# Minibinder mutations against NAD(P)H-quinone oxidoreductase subunit I

The target was NAD(P)H-quinone oxidoreductase subunit I, chloroplastic, from Thermodesulfobacteriota.

Target sequence: MAKKLLKELLIDRARCKGCGICVHFCPKDVLVLDEEDKAAAMSLKDCIACGMCELYCPDLAIEVVAEDAPRAAGAAPETCETAGSAS

Starting minibinder: SRAFRRRMERMVERMEARFGREAPELMALFREMVERWIALVERERPESARDRMFLLAEPLMKWRERAEERGISIEKIRGFHRDMMYRIMDILHQ

Predicted starting complex, target first:
């Protein structure tokens, strides 16, 4: 199974309705509901970038950005292949 | 088990009423997704609602991927996805 590194965890507070699904299912307890019942990250270092919070959020309030070597705009040719040594 | 199946059938009927004319391909893929989810639940026999929801992850991801591969507009996919998740949450909350 390929391992991913978290680059950023984005939570849109205006979209979040405080349902608690992401908190309940996070295996590393990264997320909490704050005093306003909005999802908030408590410890990003523990995140394994599994993406379940993003996938399950009914309000599309969460984005998990995970990459090993992101070069989307100025990508060198070496970053687009998966057959050789990916980096 | 019978109650879960009946609730899933009701959800499929409501989704068809809302999206059947506008998005027949999304409905077909959704029915396949629901069949996969039920099959996984019957095989794994999860003891909790949380474990049952965990089994949804793969079917949902494939539904999204197949919808995008067919060129269905992103607006339609997002609308369908949102309505589906709200209905699933209602079932889970019960």
């Amino acid at each position: 199974m390929a391992k991913k590194l978290l680059k950023e965890l984005l939570i849109d507070r205006a979209r979040c309705k405080g349902c608690g699904i992401c908190v309940h299912f996070c295996p590393k307890d990264v997320l909490v509901l704050d005093e306003e019942d909005k999802a908030a990250a408590m410890s990003l270092k523990d995140c394994i970038a599994c993406g379940m919070c993003e996938l399950y959020c009914p309000d599309l309030a969460i984005e998990v950005v995970a990459e090993d070597a992101p070069r989307a705009a100025g990508a060198a040719p070496e970053t687009c292949e998966t057959a050789g040594s990916a980096s | 088990s019978r109650a879960f199946r009946r609730r899933m059938e009701r959800m499929v009927e409501r989704m068809e009423a809302r999206f059947g004319r506008e998005a027949p391909e999304l409905m077909a893929l959704f029915r396949e997704m629901v069949e996969r989810w039920i099959a996984l639940v019957e095989r794994e026999r999860p003891e909790s609602a949380r474990d049952r929801m965990f089994l949804l992850a793969e079917p949902l991801m494939k539904w999204r991927e197949r919808a995008e591969e067919r060129g269905i507009s992103i607006e339609k996919i997002r609308g369908f996805h949102r309505d589906m998740m709200y209905r699933i949450m209602d079932i889970l909350h019960q």

All structures and binding effects below were predicted by computer, and none was measured in a laboratory.

## Trial 1: M85Y+M89T

M85Y+M89T was predicted to weaken binding relative to the starting design, which remained the template (the best design so far). On binder helix 4, Met85 had rested against target Tyr56 and Pro58, and Met89 against target Ile21. The variant could not be placed reliably on the target. A rigid ring and a short polar side chain may have been poor substitutes for flexible methionines, though either mutation could have been responsible.

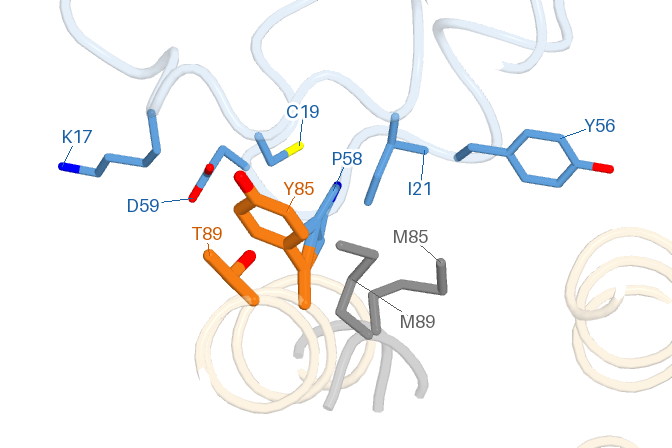
M85Y+M89T near target Ile21, Tyr56 and Pro58, with old side chains gray, new ones orange and target residues blue. These views use one predicted model apiece and draw its polar contacts as dashes; some don't hold up in repeat predictions, and the text doesn't count them.

## Trial 2: A3S+L60M+I74L

With A3S+L60M+I74L, the design was predicted to bind more tightly and became the template. On binder helix 3, Leu60 had leaned on target Leu55, whereas Met60 lay against target Tyr56. Methionine's longer, unbranched chain can settle well on an aromatic ring. Binder positions 3 and 74 made no consistent contact before or after, so L60M was the plausible contributor, but it was not tested alone.

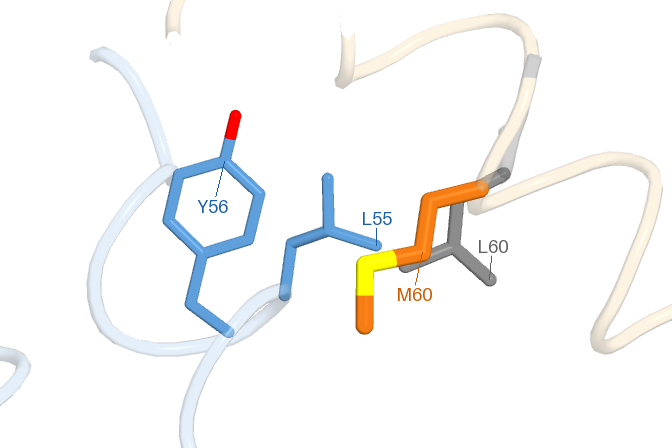
L60M beside target Leu55 and Tyr56.

## Trial 3: R64W+Y86R

Weaker binding was predicted for R64W+Y86R, and the pair was dropped. In the template, binder Arg64 on helix 3 only grazed target Leu60, while binder Tyr86 on helix 4 covered target Cys19. No dependable binding mode emerged for the variant. Losing the tyrosine's flat packing surface could have mattered, as could the bulk of the new tryptophan.

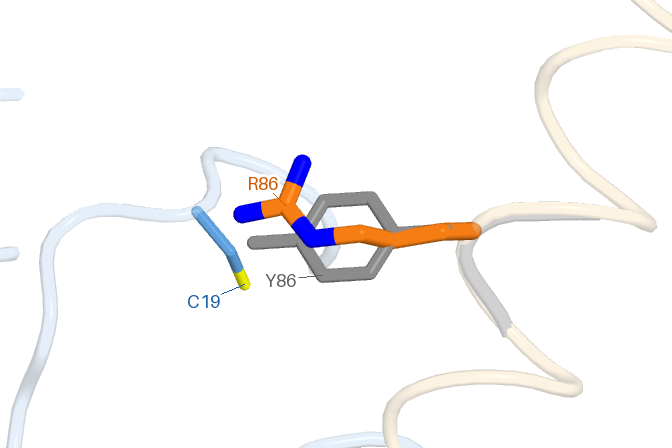
Y86R near target Cys19, with the variant laid onto the earlier design's pose.

## Trial 4: M53L

M53L left predicted binding about the same and was not kept. Like the methionine before it, binder Leu53 on helix 3 nestled against target Phe25 and Tyr56, and its backbone still hydrogen-bonded to that tyrosine. These aromatic residues seemed to accept either hydrophobic side chain.

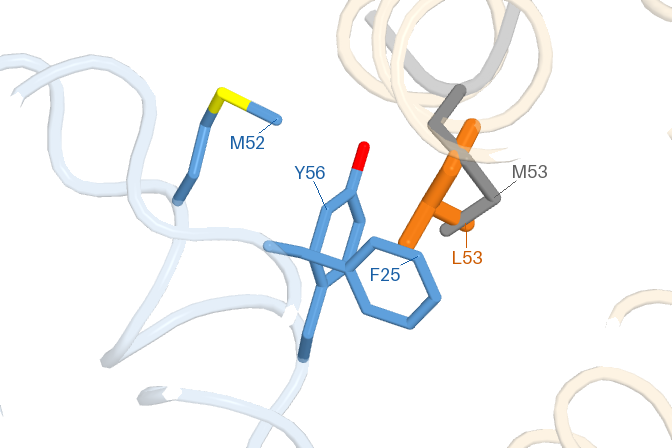
M53L among target Phe25, Met52 and Tyr56.

## Trial 5: M53L+M60N

The combination M53L+M60N was predicted to bind more weakly, so the template stood. Both binder methionines had touched target Tyr56, and without them the complex became too uncertain to assign contacts. Since M53L alone had been neutral, suspicion fell on M60N. A short, polar asparagine probably could not replace methionine's hydrophobic contact with the ring.

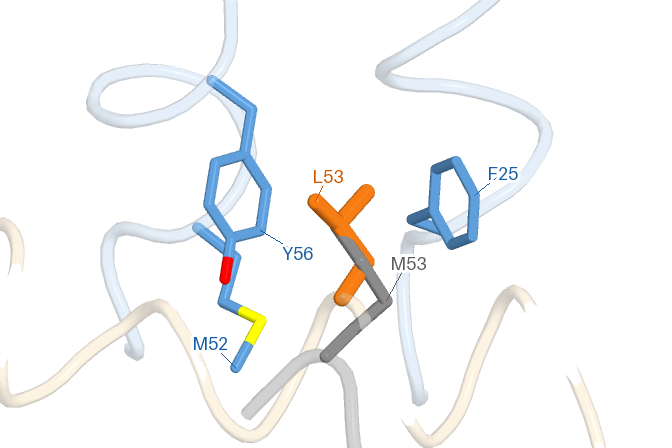
M53L, from the M53L+M60N variant, near target Phe25, Met52 and Tyr56.

## Trial 6: L56A

Predicted binding was essentially unchanged by L56A, and the leucine stayed. Binder Leu56 on helix 3 had pressed against target Tyr56, which alanine only brushed. Binder Met61 also lost contact with target Leu55. Evidently neither contact was critical in this template.

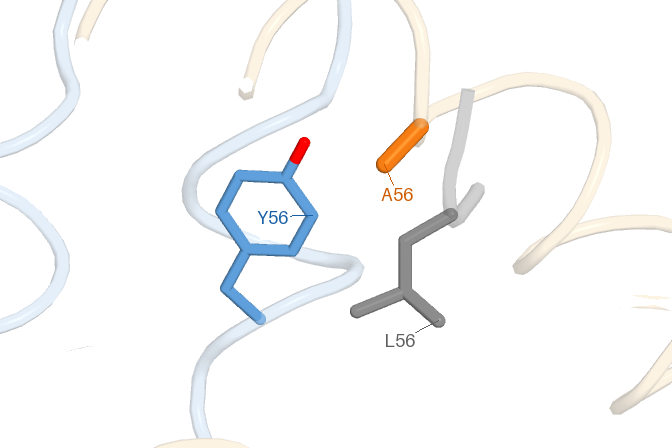
L56A next to target Tyr56.

## Trial 7: L56E

L56E was predicted to weaken binding and was discarded. Replacing the same binder leucine beside target Tyr56 left no trustworthy arrangement of the complex. Because alanine had been tolerated, lost bulk was an unlikely explanation. More probably, a carboxylate was costly to strip of water in such hydrophobic surroundings.

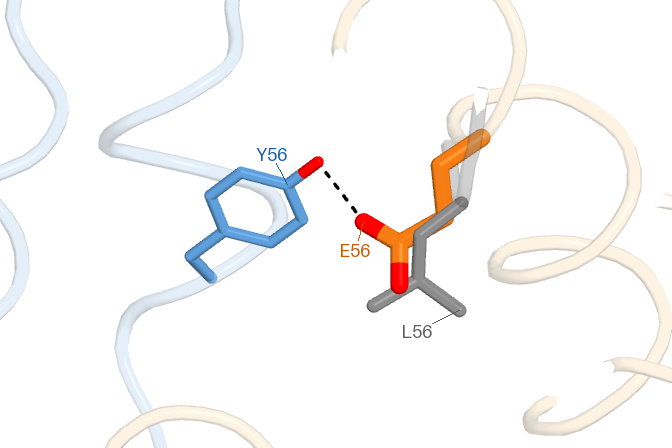
L56E next to target Tyr56.

## Trial 8: A57M

A57M was predicted to strengthen binding and was carried forward. Binder Ala57 on helix 3 had scarcely reached target Leu55 and Tyr56. Methionine extended onto target Met52 and Leu55, and its backbone hydrogen-bonded to target Tyr56. Farther along the helix, binder Arg50 picked up contact with target Phe25 and a hydrogen bond to the backbone of target Cys26. The longer side chain likely filled underused hydrophobic space and helped seat the helix.

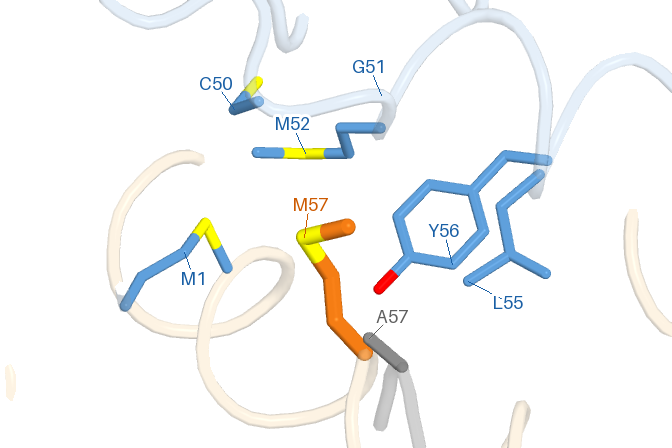
A57M among target Met52, Leu55 and Tyr56.

## Trial 9: R82H+M85F+M89H

For R82H+M85F+M89H, binding was predicted to be far weaker, and none of the three was kept. All lay on binder helix 4. Arg82 had rested on target Pro58 and formed a salt bridge with target Asp59. Met85 had touched target Ile21 and Tyr56, and Met89 target Ile21, His24 and Phe25.

The variant had no well-defined position on the target. Histidine is shorter than arginine and mostly uncharged, so it would struggle to keep the salt bridge, and both methionines had given way to stiffer rings. The individual costs could not be separated.

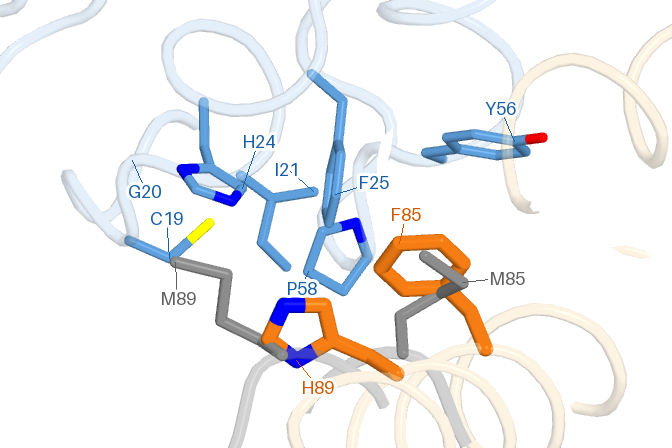
M85F and M89H near target Ile21, His24, Phe25, Tyr56 and Pro58.

## Trial 10: R50K+M53Q+F54M

The design carrying R50K+M53Q+F54M, all on helix 3, was predicted to bind more weakly and was set aside. Binder Arg50 had hydrogen-bonded to the backbones of target His24 and Cys26, lain against target Phe25 and formed a salt bridge with target Asp29. Lysine kept only the salt bridge and moved onto target Pro27.

Binder Gln53 retained the Phe25 contact and the backbone hydrogen bond to target Tyr56, and added a bond to the Phe25 backbone, but no longer packed against Tyr56. Binder Met54 touched target Met52, as phenylalanine had, and also target Cys50. Helix 4 gained some contacts, while its Tyr86 left target Pro58. Lysine's inability to mimic arginine's broad hydrogen-bonding group was one possible cause of the decline.

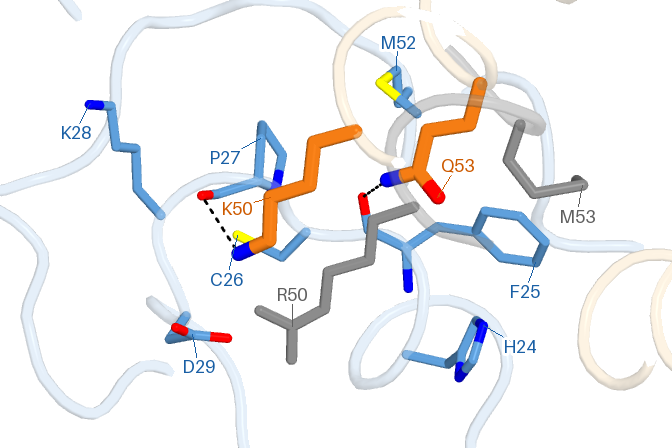
R50K and M53Q near target His24, Phe25, Cys26, Pro27 and Asp29.

## Trial 11: F54P+M57P

F54P+M57P was predicted to weaken binding, leaving the template unchanged. Binder Pro54 still touched target Met52, and Pro57 lay against target Met52, Leu55 and Tyr56, but the backbone hydrogen bond from position 57 to Tyr56 disappeared. Binder Arg50 lost its contacts with target His24 and Phe25, although binder His93 gained a hydrogen bond to His24. Proline lacks a backbone amide hydrogen, so a pair of them probably strained helix 3 despite the surviving packing.

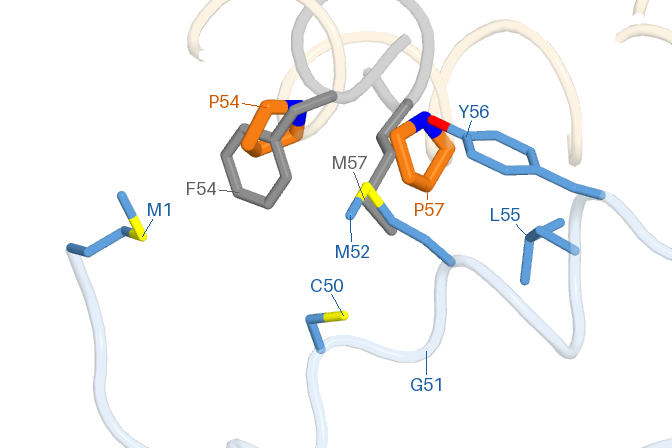
F54P+M57P near target Met52, Leu55 and Tyr56.

## Trial 12: R2P+A23Y

Tighter binding was predicted for R2P+A23Y, which became the template. Neither binder site, at the start of helix 1 and in a loop respectively, engaged the target consistently before or after. Elsewhere, binder Arg64 reached target Leu55, and binder His81 settled on target Pro58 and hydrogen-bonded to the backbone of target Cys57. Binder Met89 left target His24. Any benefit was presumably indirect, perhaps through the arrangement of the helices.

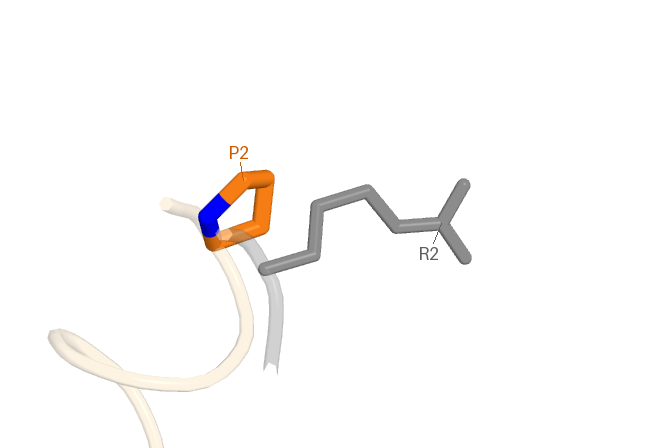
R2P, with no target residue close enough to be drawn.

## Trial 13: Y86Q

Y86Q was predicted to weaken binding and was not retained. Binder Tyr86 had covered target Cys19 and Pro58, whereas glutamine held no lasting contact. Binder Met85 also lost Pro58, and binder His81 switched its hydrogen bond from the backbone of target Cys57 to that of Tyr56. Aromatic rings stack well against proline, and this single mutation suggested that the tyrosine helped position helix 4.

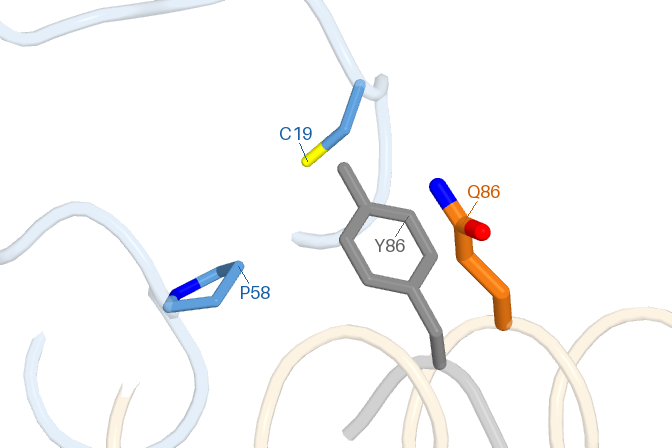
Y86Q beside target Cys19 and Pro58.

## Trial 14: E13A+K62T

E13A+K62T made little difference to predicted binding, so the template was kept. Binder positions 13 on helix 1 and 62 on helix 3 had no persistent target contact with either the old or the new residues. Removing these opposite charges together appeared harmless.

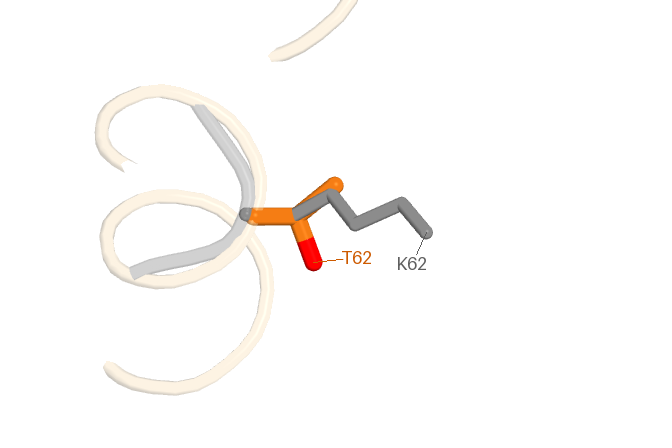
K62T, with no target residue near enough to appear.

## Trial 15: L74D

With L74D, the design was predicted to bind far more weakly, and leucine was retained. Binder Leu74 on helix 4 had only skimmed target Leu60, and aspartate lost even that. Binder Arg64 also came off target Leu55, and binder His81 lost its bond to the backbone of target Cys57. So light a direct contact hardly explained so large a drop. Aspartate, charged and poor at forming helices, may have disturbed the binder's own packing.

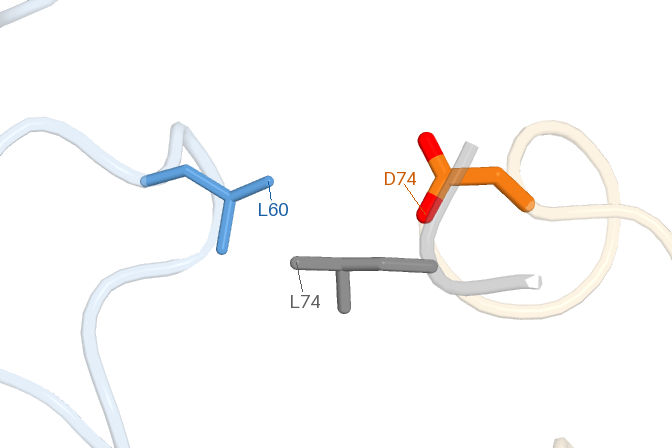
L74D near target Leu60.

## Trial 16: M57R+M85W

M57R+M85W was predicted to weaken binding and went no further. Binder Arg57 kept the contact with target Met52 and the backbone hydrogen bond to target Tyr56. It also reached target Met1 and the backbone of Cys50, but gave up methionine's packing on target Leu55 and Tyr56.

Binder Trp85 touched target Tyr56 and Pro58, just as methionine had. Meanwhile, binder Met60 left Tyr56, and binder His81 moved its backbone-directed hydrogen bond from target Cys57 to Pro58. Thinner hydrophobic coverage around Tyr56 could explain the result, though neither mutation was isolated.

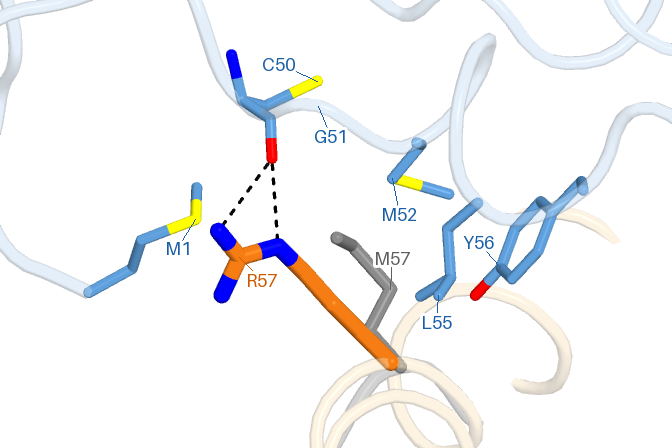
M57R near target Met1, Cys50, Met52, Leu55 and Tyr56.

## Trial 17: E9R+A67L

E9R+A67L was predicted to strengthen binding and was adopted. Binder positions 9 on helix 1 and 67 on helix 3 stayed out of regular contact with the target, and the only notable change was that binder Met61 left target Leu55. The contacts did not explain the gain.

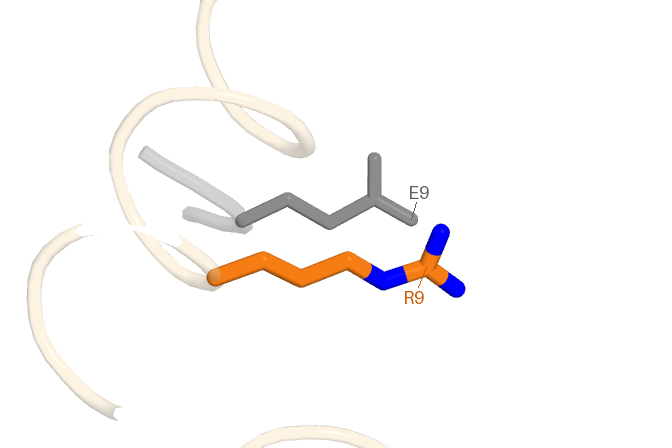
E9R, with no target residue within drawing range.

## The final design

The best design came from trial 17 and carried R2P+A3S+E9R+A23Y+A57M+L60M+A67L+I74L. It was predicted to bind far more tightly than the starting design, with a confidently modelled interface.

Final sequence: SPSFRRRMRRMVERMEARFGREYPELMALFREMVERWIALVERERPESARDRMFLLMEPMMKWRERLEERGISLEKIRGFHRDMMYRIMDILHQ

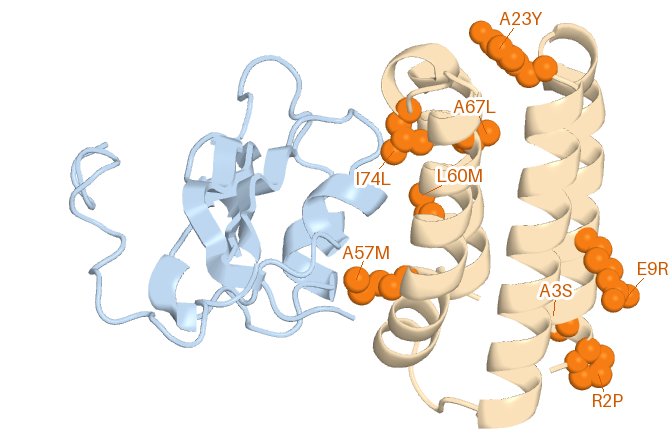
The final complex, with the target pale blue, the binder pale orange and side chains that differ from the start as orange spheres.

## What this target wants from a binder

The predictions favored hydrophobic coverage of target Phe25, Met52, Leu55 and Tyr56 by binder helix 3. Methionine at binder position 57 had the clearest support, and methionine also suited position 60. Position 53 accepted methionine or leucine, and position 56 leucine or alanine. The backbones of binder residues 53 and 57 hydrogen-bonded to target Tyr56, while binder Arg50 tied down the edge through target Asp29 and the backbones of His24 and Cys26.

On helix 4, the predictions favored tyrosine at binder position 86, against target Cys19 and Pro58, and a hydrophobic residue at 74, near target Leu60. Binder Met85 covered target Tyr56 and Pro58, and Met89 covered target Ile21 and Phe25. Binder His81 hydrogen-bonded to the target backbone, and binder Arg82 and Glu75 formed salt bridges with target Asp59 and Arg15 respectively. Binder Arg78 also sat near Arg15, a possible repulsion that went untested.

The predictions disfavored acidic residues at binder positions 56 and 74, glutamine at 86, and probably asparagine at 60. Prolines within helix 3, lysine at 50, arginine at 57 and aromatic residues at 85 also warranted caution, although they were only tried alongside other mutations.